# Side-chain preferences of a minibinder against an archaeal nucleotidyl transferase domain protein

A valine on a target helix lay at the centre of this site, with largely polar residues to one side and a leucine-containing patch to the other. The target was an archaeal polymerase nucleotidyl transferase domain-containing protein, possibly a single domain of it, and the binder was a three-helix design of 64 residues.

Target sequence: MGIPSKEESVLELFFNEPTRHWHFHTIAESAGASDVAVDKWLKKNASGKLIKRIKPKGKMPYYIANWDNHQYHSAKRVFALNKLHESGLLGKLQSLDHAKAVVVFGSFARSDWHTGSDVDVFVLGDPGDLGSGTLWKGLGLGGKSREVSVHNYPTIGDARNIHSGLMKNVVKGFFVKGNIYDIAEVAA

Starting binder sequence: MTLKEQLVDAFQRFYSGEISPSDFVDELYSIPKNFGYSEKEQHEITEEFHDEVIEMFLELRRQQ

Predicted structure:
Amino acid sequence: MGIPSKEESVLELFFNEPTRHWHFHTIAESAGASDVAVDKWLKKNASGKLIKRIKPKGKMPYYIANWDNHQYHSAKRVFALNKLHESGLLGKLQSLDHAKAVVVFGSFARSDWHTGSDVDVFVLGDPGDLGSGTLWKGLGLGGKSREVSVHNYPTIGDARNIHSGLMKNVVKGFFVKGNIYDIAEVAA
Amino acid sequence: MTLKEQLVDAFQRFYSGEISPSDFVDELYSIPKNFGYSEKEQHEITEEFHDEVIEMFLELRRQQ
């Protein structure tokens, strides 16, 4: 499904803007959800330790991502994987018949992505029609686009010249096609 | 059911759409807790299982 549920619409606000102090009515507006639905999902997300409700003395309460909690980061990683699937990007990457390895890496493969983050993709071989600056619908807040940043190397020989920091990130990513042994020569 | 079997069952319910991503993650932490693991152990088990989640998800998608 390409349209997020109201539960998803509320939660993704905290994934995309993790440092923001969210007030109730701004959440309702941004998620496009009724007050009843927003209240329900905020209570569920707080109970699940994904967000926190903060009531400063003499001020309106606000909600914020529970950044210091492992469950927040676990949920954020599962959410990202599901978005890669629902958007069709995973299917596109798996279809690259002339690529030896295809890896989603960087912040989107971890839990430190935010509204401004690209989806980093490493391709060993032929990336097909994917290029730097590709906009992919369904990966952004509310089903909007994110940029897909393609790091393509036609052969393993071309990849040997990559800075080792990049390859360390690539090996920790999602191997959509191939596995660590397909890039072991450069990753070692 | 073993710990691993319960975690895989939770994954399969998430994959089929029976439970939401947040419900799945709640189960990832509650299942080891119900086996008596400490909070540190719960985190370690969940982190290891995340790697398996990614592998299972991608393999099932390849089969489609």

All structures and binding outcomes described here were computed, and none was measured.

In the starting model, that valine, Val78, was covered by the binder's Phe14 from helix 1 and Phe24 and Val25 from helix 2. Binder helix 3 ran from the target's His70 and Arg77 past Leu81 to Leu90, Gln94 and a strand carrying Phe174. Near the start of helix 2, the binder's Ser20 and Ser22 hydrogen-bonded to the target's Glu7, and the binder's Asp23 formed a salt bridge with the target's Lys44.

## Helix 3 against the leucine patch and strand

The first variant carried F57W, and predicted binding deteriorated sharply relative to the starting design. The binder's Phe57, in helix 3, had rested against the target's Leu81, His85 and Leu90. Tryptophan kept Leu81 and His85 but exchanged Leu90 for the polar Asn82. The larger ring may have been unable to settle into the same space. Phe57 was retained.

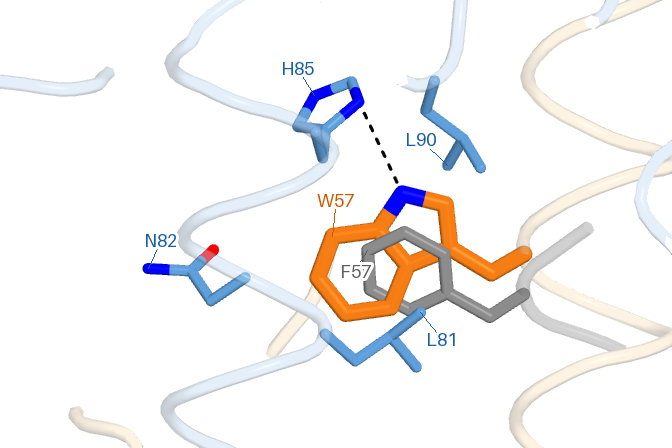
F57W is shown with the old side chain in gray, the new one in orange, and the target's Leu81, Asn82, His85 and Leu90 in blue. Dashes in these pictures mark polar contacts in a single prediction; the description keeps to bonds found in a majority of the models.

The substitution I54K was made one turn earlier in the helix, and the computed outcome was an improvement. Lysine lay against the target's Phe174, as isoleucine had. The binder's Leu58 gained packing with the target's Gln94 and Phe174, while its His50 lost contact with the target's Arg77 and its Arg62 lost a hydrogen bond to the Val176 backbone. Lysine offers a slender hydrocarbon stem, which perhaps left more room for Leu58. This variant became the best design so far.

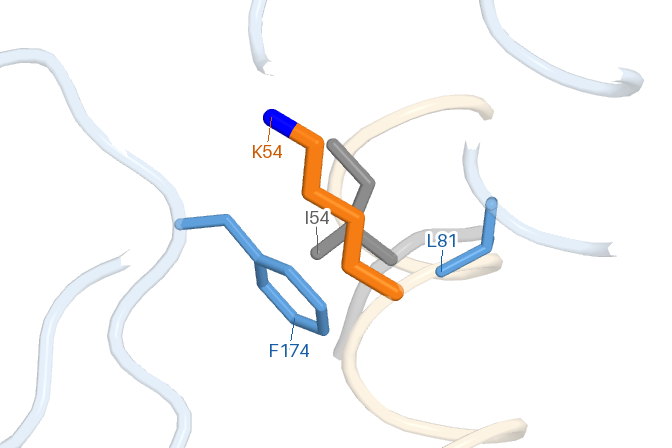
I54K is shown beside the target's Leu81 and Phe174.

With K54E, the predicted affinity fell. Glutamate still touched the target's Phe174, and the binder's His50 regained its contact with the target's Arg77. These contacts did not explain the decline, although a shorter stem ending in a carboxylate may be a poorer partner for an aromatic ring. Lys54 stayed.

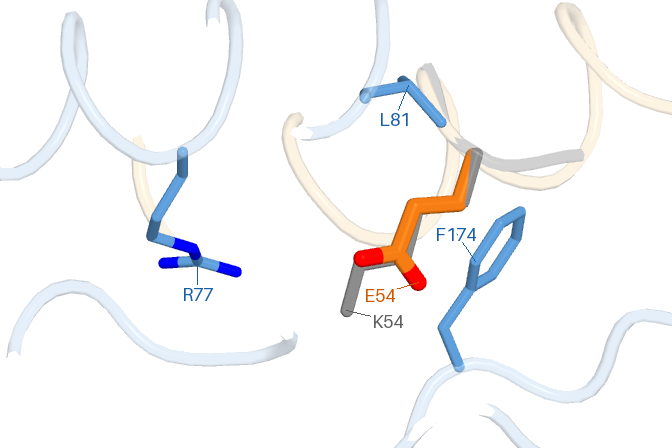
K54E is shown with the target's Arg77, Leu81 and Phe174.

The F57R substitution seemed to hurt modelled binding badly. Phenylalanine had packed against the target's Leu81 and His85, whereas the arginine variant could not be placed reliably on the target. A charged group was probably a poor replacement for a nonpolar ring beside Leu81, and the variant was dropped.

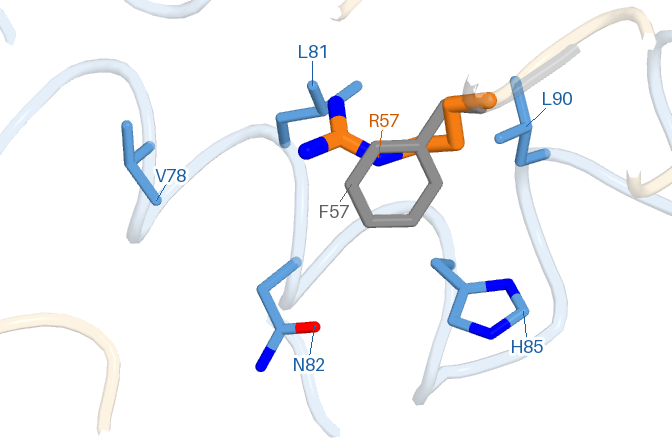
F57R is laid onto the earlier design's pose, near the target's Val78, Leu81, Asn82, His85 and Leu90.

For K54F, predicted binding deteriorated greatly against the best design so far. Where lysine had touched the target's Phe174, phenylalanine also reached Leu81, Leu90, Phe175 and Val176. New hydrogen bonds ran from the binder's Ser20 and His50 to the target's Lys44 and Arg77, respectively. However, the binder's Leu58 lost its contact with Phe174, suggesting that the ring competed with it for space. A richer set of contacts did not make a better design, and Lys54 was kept.

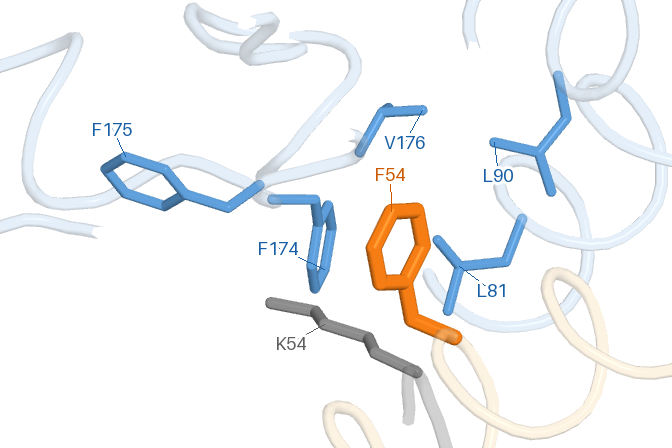
K54F is shown among the target's Leu81, Leu90, Phe174, Phe175 and Val176.

The binder next received L58W, and the result was a large decline in computed binding. Leu58, late in helix 3, had nestled among the target's Leu90, Gln94, Phe174 and Val176, with a hydrogen bond from its backbone to Gln94. Tryptophan held on to Phe174 and Val176 alone. It was probably too bulky to bridge the target's helix and strand as leucine did, and it was not carried forward.

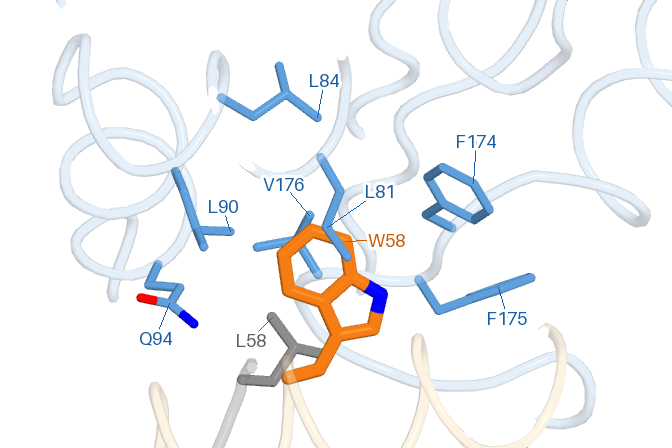
L58W is shown with the target's Leu81, Leu84, Leu90, Gln94, Phe174, Phe175 and Val176.

With R61K, the expected affinity stayed about where it was. Near the end of helix 3, lysine lay against the target's Gly91 and Gln94 just as arginine had. Added contacts from the binder's His50 to the target's Arg77, and from its Phe57 to the target's Asn82, brought no evident benefit. Either long, positive side chain appeared to serve, and Arg61 remained.

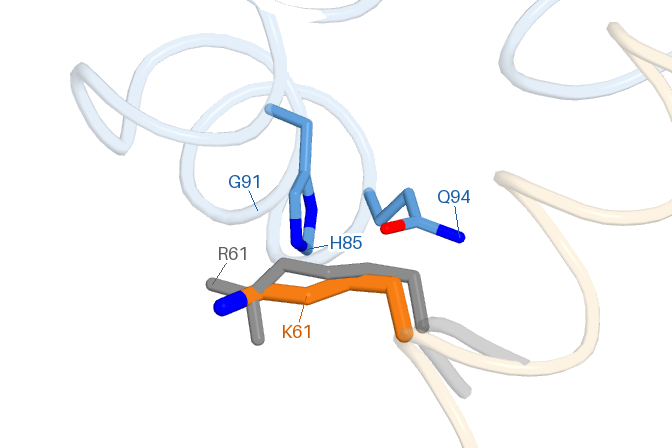
R61K is shown beside the target's His85, Gly91 and Gln94.

## The nonpolar surface from Val78 to the strand

The F14P substitution appeared to hurt predicted binding severely. The binder's Phe14 had covered the target's Val78 and Asn82, and with proline no dependable arrangement of the complex emerged. Proline both removes the ring and lacks the backbone amide hydrogen that a helix uses, so lost packing and a disturbed helix 1 were both plausible causes. Phe14 was kept.

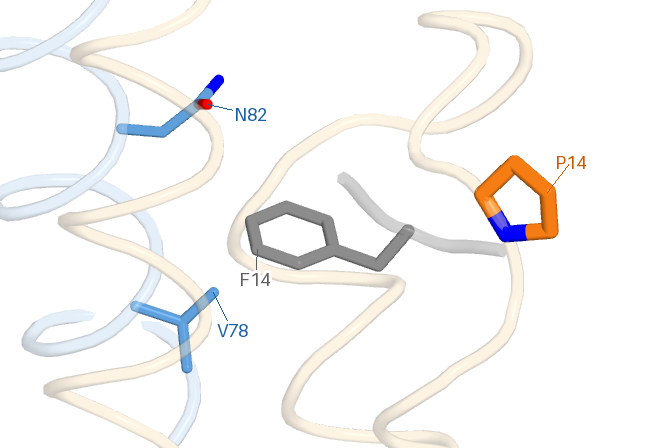
F14P is laid onto the earlier design's pose, next to the target's Val78 and Asn82.

In the F24I variant, modelled binding deteriorated steeply. The binder's Phe24, in helix 2, had pressed against the target's Val78, but the variant's position on the target was uncertain. Isoleucine is also hydrophobic, so the ring's reach or shape probably mattered, whether at the interface or in holding the binder's helices together. The substitution was set aside.

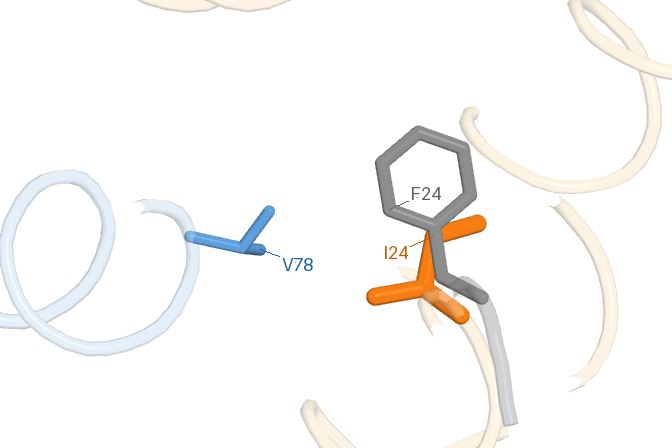
F24I is shown beside the target's Val78.

L58H was introduced in helix 3, and the predicted outcome was a large decline. No trustworthy pose replaced the one in which leucine had met the target's Leu90, Gln94, Phe174 and Val176. Taken with the tryptophan result, this suggested that the spot suited a compact aliphatic side chain better than a flat ring, whether bulky or polar. Leu58 stayed.

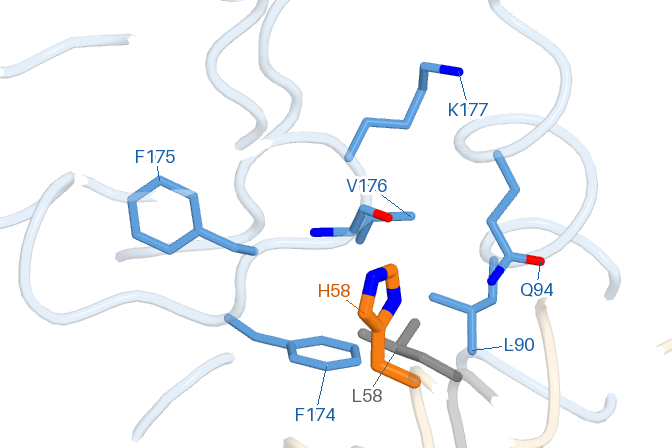
L58H is shown with the target's Leu90, Gln94, Phe174, Phe175, Val176 and Lys177.

With F14I, the computed affinity fell a long way. As with proline, the complex was too uncertain to show what became of the contacts with the target's Val78 and Asn82. Isoleucine fits a helix far better than proline does, so backbone disruption alone was unlikely to explain both results. The simpler inference was that the phenylalanine ring itself mattered, and it was retained.

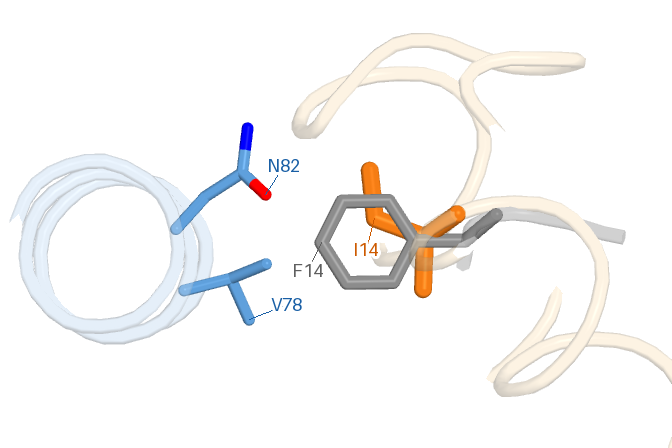
F14I is shown next to the target's Val78 and Asn82.

## The polar flank from His70 to Arg77

The H50I substitution seemed to help predicted binding. The binder's His50, midway along helix 3, had touched and hydrogen-bonded to the target's Ser74. Isoleucine gave up that bond but packed against Ser74, Arg77 and Val78. Meanwhile, the binder's Tyr29 picked up packing and a hydrogen bond with Ser74, and its Asp26 bonded to the target's Gln71. The gain may have come from extending the nonpolar cover over Val78 while Ser74 found another partner. Ile50 was carried forward with Lys54.

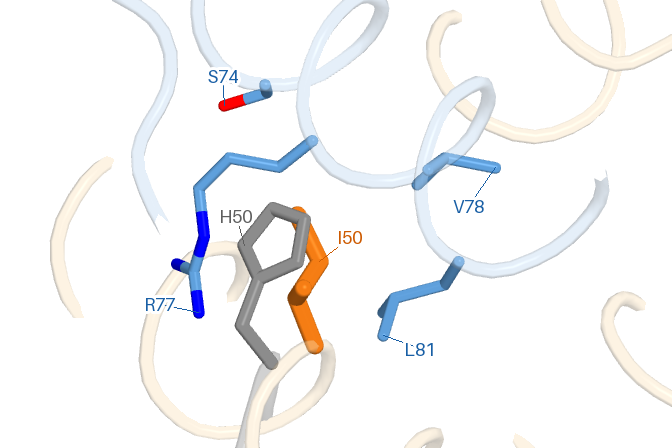
H50I is shown with the target's Ser74, Arg77, Val78 and Leu81.

For E47D, modelled binding improved on the best design so far. Glu47, in binder helix 3, had hydrogen-bonded to the target's Ser74 and lain along Arg77, forming a salt bridge with it. Aspartate, shorter by one methylene, kept the salt bridge without the packing and bonded to the target's His70 instead of Ser74. The binder's Tyr29 gained hydrogen bonds to the side chain and backbone of His70, and its Val25 met the target's Gln71. The shorter acid probably let this polar network fit together more closely, and it was adopted.

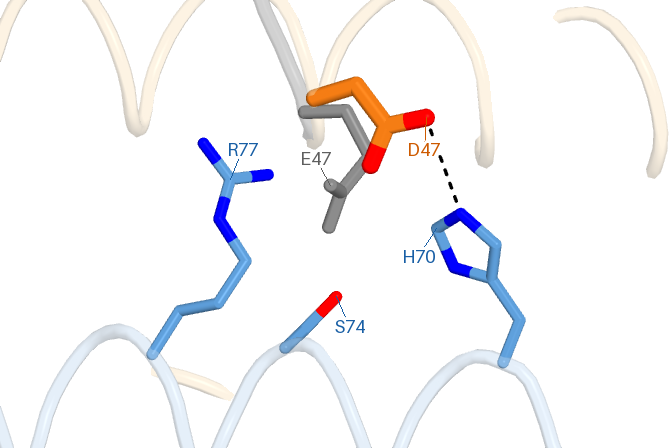
E47D is shown beside the target's His70, Ser74 and Arg77.

The substitution Y29N was made in helix 2, and the computed outcome was a decline. Tyrosine had hydrogen-bonded to the target's His70 and Ser74 and leaned on Gln71 and Ser74. Asparagine kept only the Gln71 contact, presumably being too short to reach further. The binder's Thr46 and Asp47 gained packing with His70, but its Val25 and Asp26 lost Gln71, and its Arg61 lost the target's Gly91. Tyr29 was kept.

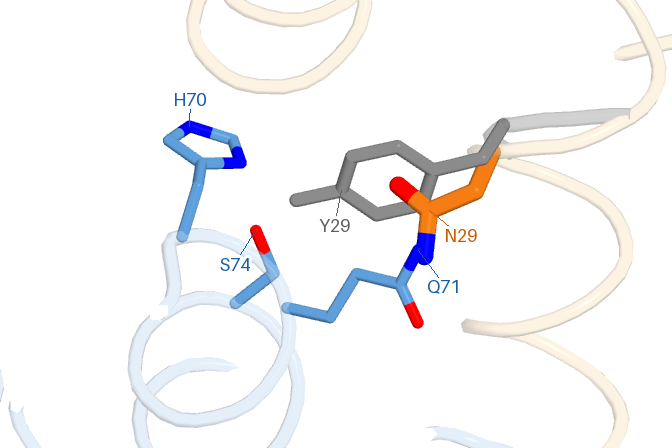
Y29N is shown with the target's His70, Gln71 and Ser74.

With D26N, the predicted affinity was essentially unmoved. At this helix 2 position, the amide hydrogen-bonded to the target's Gln71 as the acid had, which suggested that the negative charge contributed little. Asp26 stayed in the design.

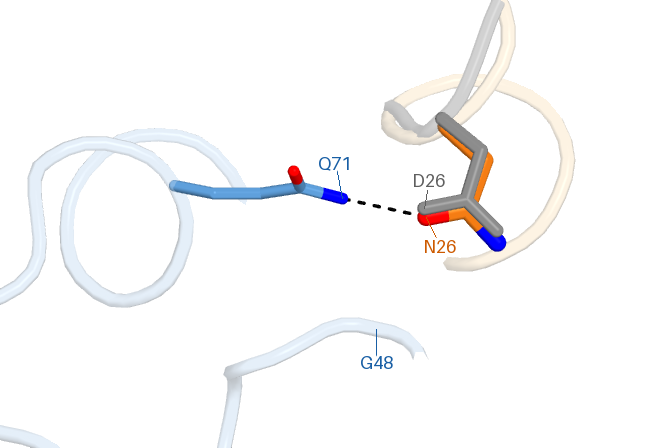
D26N is shown near the target's Gly48 and Gln71.

## The surfaces around Phe79 and Leu81

The P21L substitution appeared to help modelled binding. At the start of binder helix 2, proline had touched only the target's Phe79, whereas leucine also reached the target's Glu8, Phe15 and Val78. The binder's Ser20 gained a hydrogen bond to the target's Lys44, and its Thr46 and Phe57 met the target's His70 and Asn82, respectively. The binder's Asp23 no longer sat close to the target's like-charged Glu7, although its Val25 lost Val78 and its Asp26 lost the bond to Gln71. Better filling of a largely nonpolar patch was a likely reason for the gain, and Leu21 was carried forward.

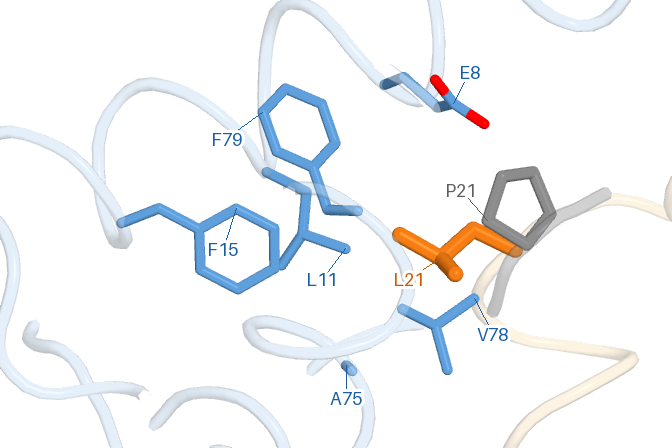
P21L is shown among the target's Glu8, Leu11, Phe15, Ala75, Val78 and Phe79.

In the F57L variant, predicted binding remained about level with the best design so far. Leucine preserved the contacts with the target's Leu81 and His85 and lost Asn82, while the binder's Arg61 traded the target's Gly91 for His85 and Leu90. Set beside tryptophan and arginine, this suggested that position 57 called for a moderately sized nonpolar side chain, aromatic or not. Phe57 was retained.

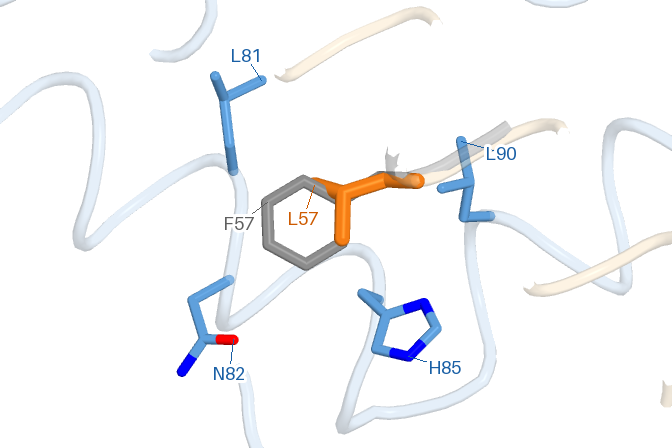
F57L is shown with the target's Leu81, Asn82, His85 and Leu90.

## The interface as a whole

The best design overall carried P21L/E47D/H50I/I54K. Its predicted binding was far better than that of the starting design, and its interface was modelled with confidence.

Final binder sequence: MTLKEQLVDAFQRFYSGEISLSDFVDELYSIPKNFGYSEKEQHEITDEFIDEVKEMFLELRRQQ

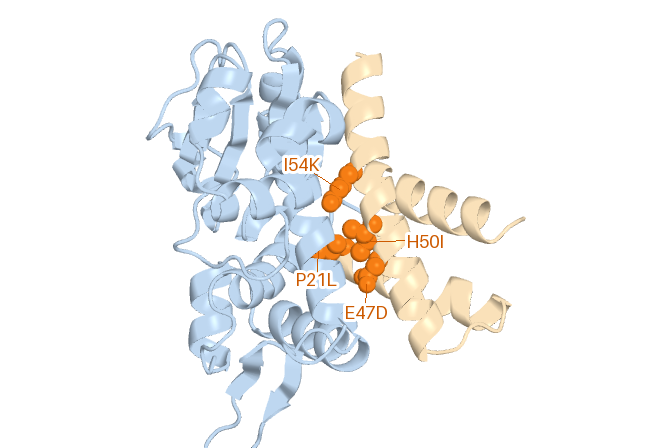
The whole final complex is shown with the target in pale blue, the binder in pale orange, and the side chains that differ from the start as orange spheres.

The predictions favored a nonpolar cover over the target's Val78, built from phenylalanines at binder positions 14 and 24, leucine at 21 and isoleucine at 50. Further along helix 3, they favored phenylalanine or leucine at 57 against the target's Leu81 and His85, and leucine at 58 between the target's helix and strand. Lysine was the best residue tried at 54, even though it ended up near the target's Arg77, so simple charge pairing was a poor guide there.

On the polar flank, the models preferred tyrosine at binder position 29, reaching the target's His70 and Ser74, and aspartate at 47, paired with the target's Arg77. Binder position 26 accepted aspartate or asparagine, and 61 accepted arginine or lysine. The binder's Ser20, Ser22 and Asp23 made polar contacts with the target's Glu7 and Lys44 but were never varied, so their importance remained untested.

The predictions argued most strongly against proline or isoleucine at 14, isoleucine at 24, phenylalanine at 54, tryptophan or arginine at 57, and tryptophan or histidine at 58. Glutamate at 54 and asparagine at 29 carried smaller but clear predicted costs. Where helix 3 met the leucine patch and strand, the models favored fit over added bulk.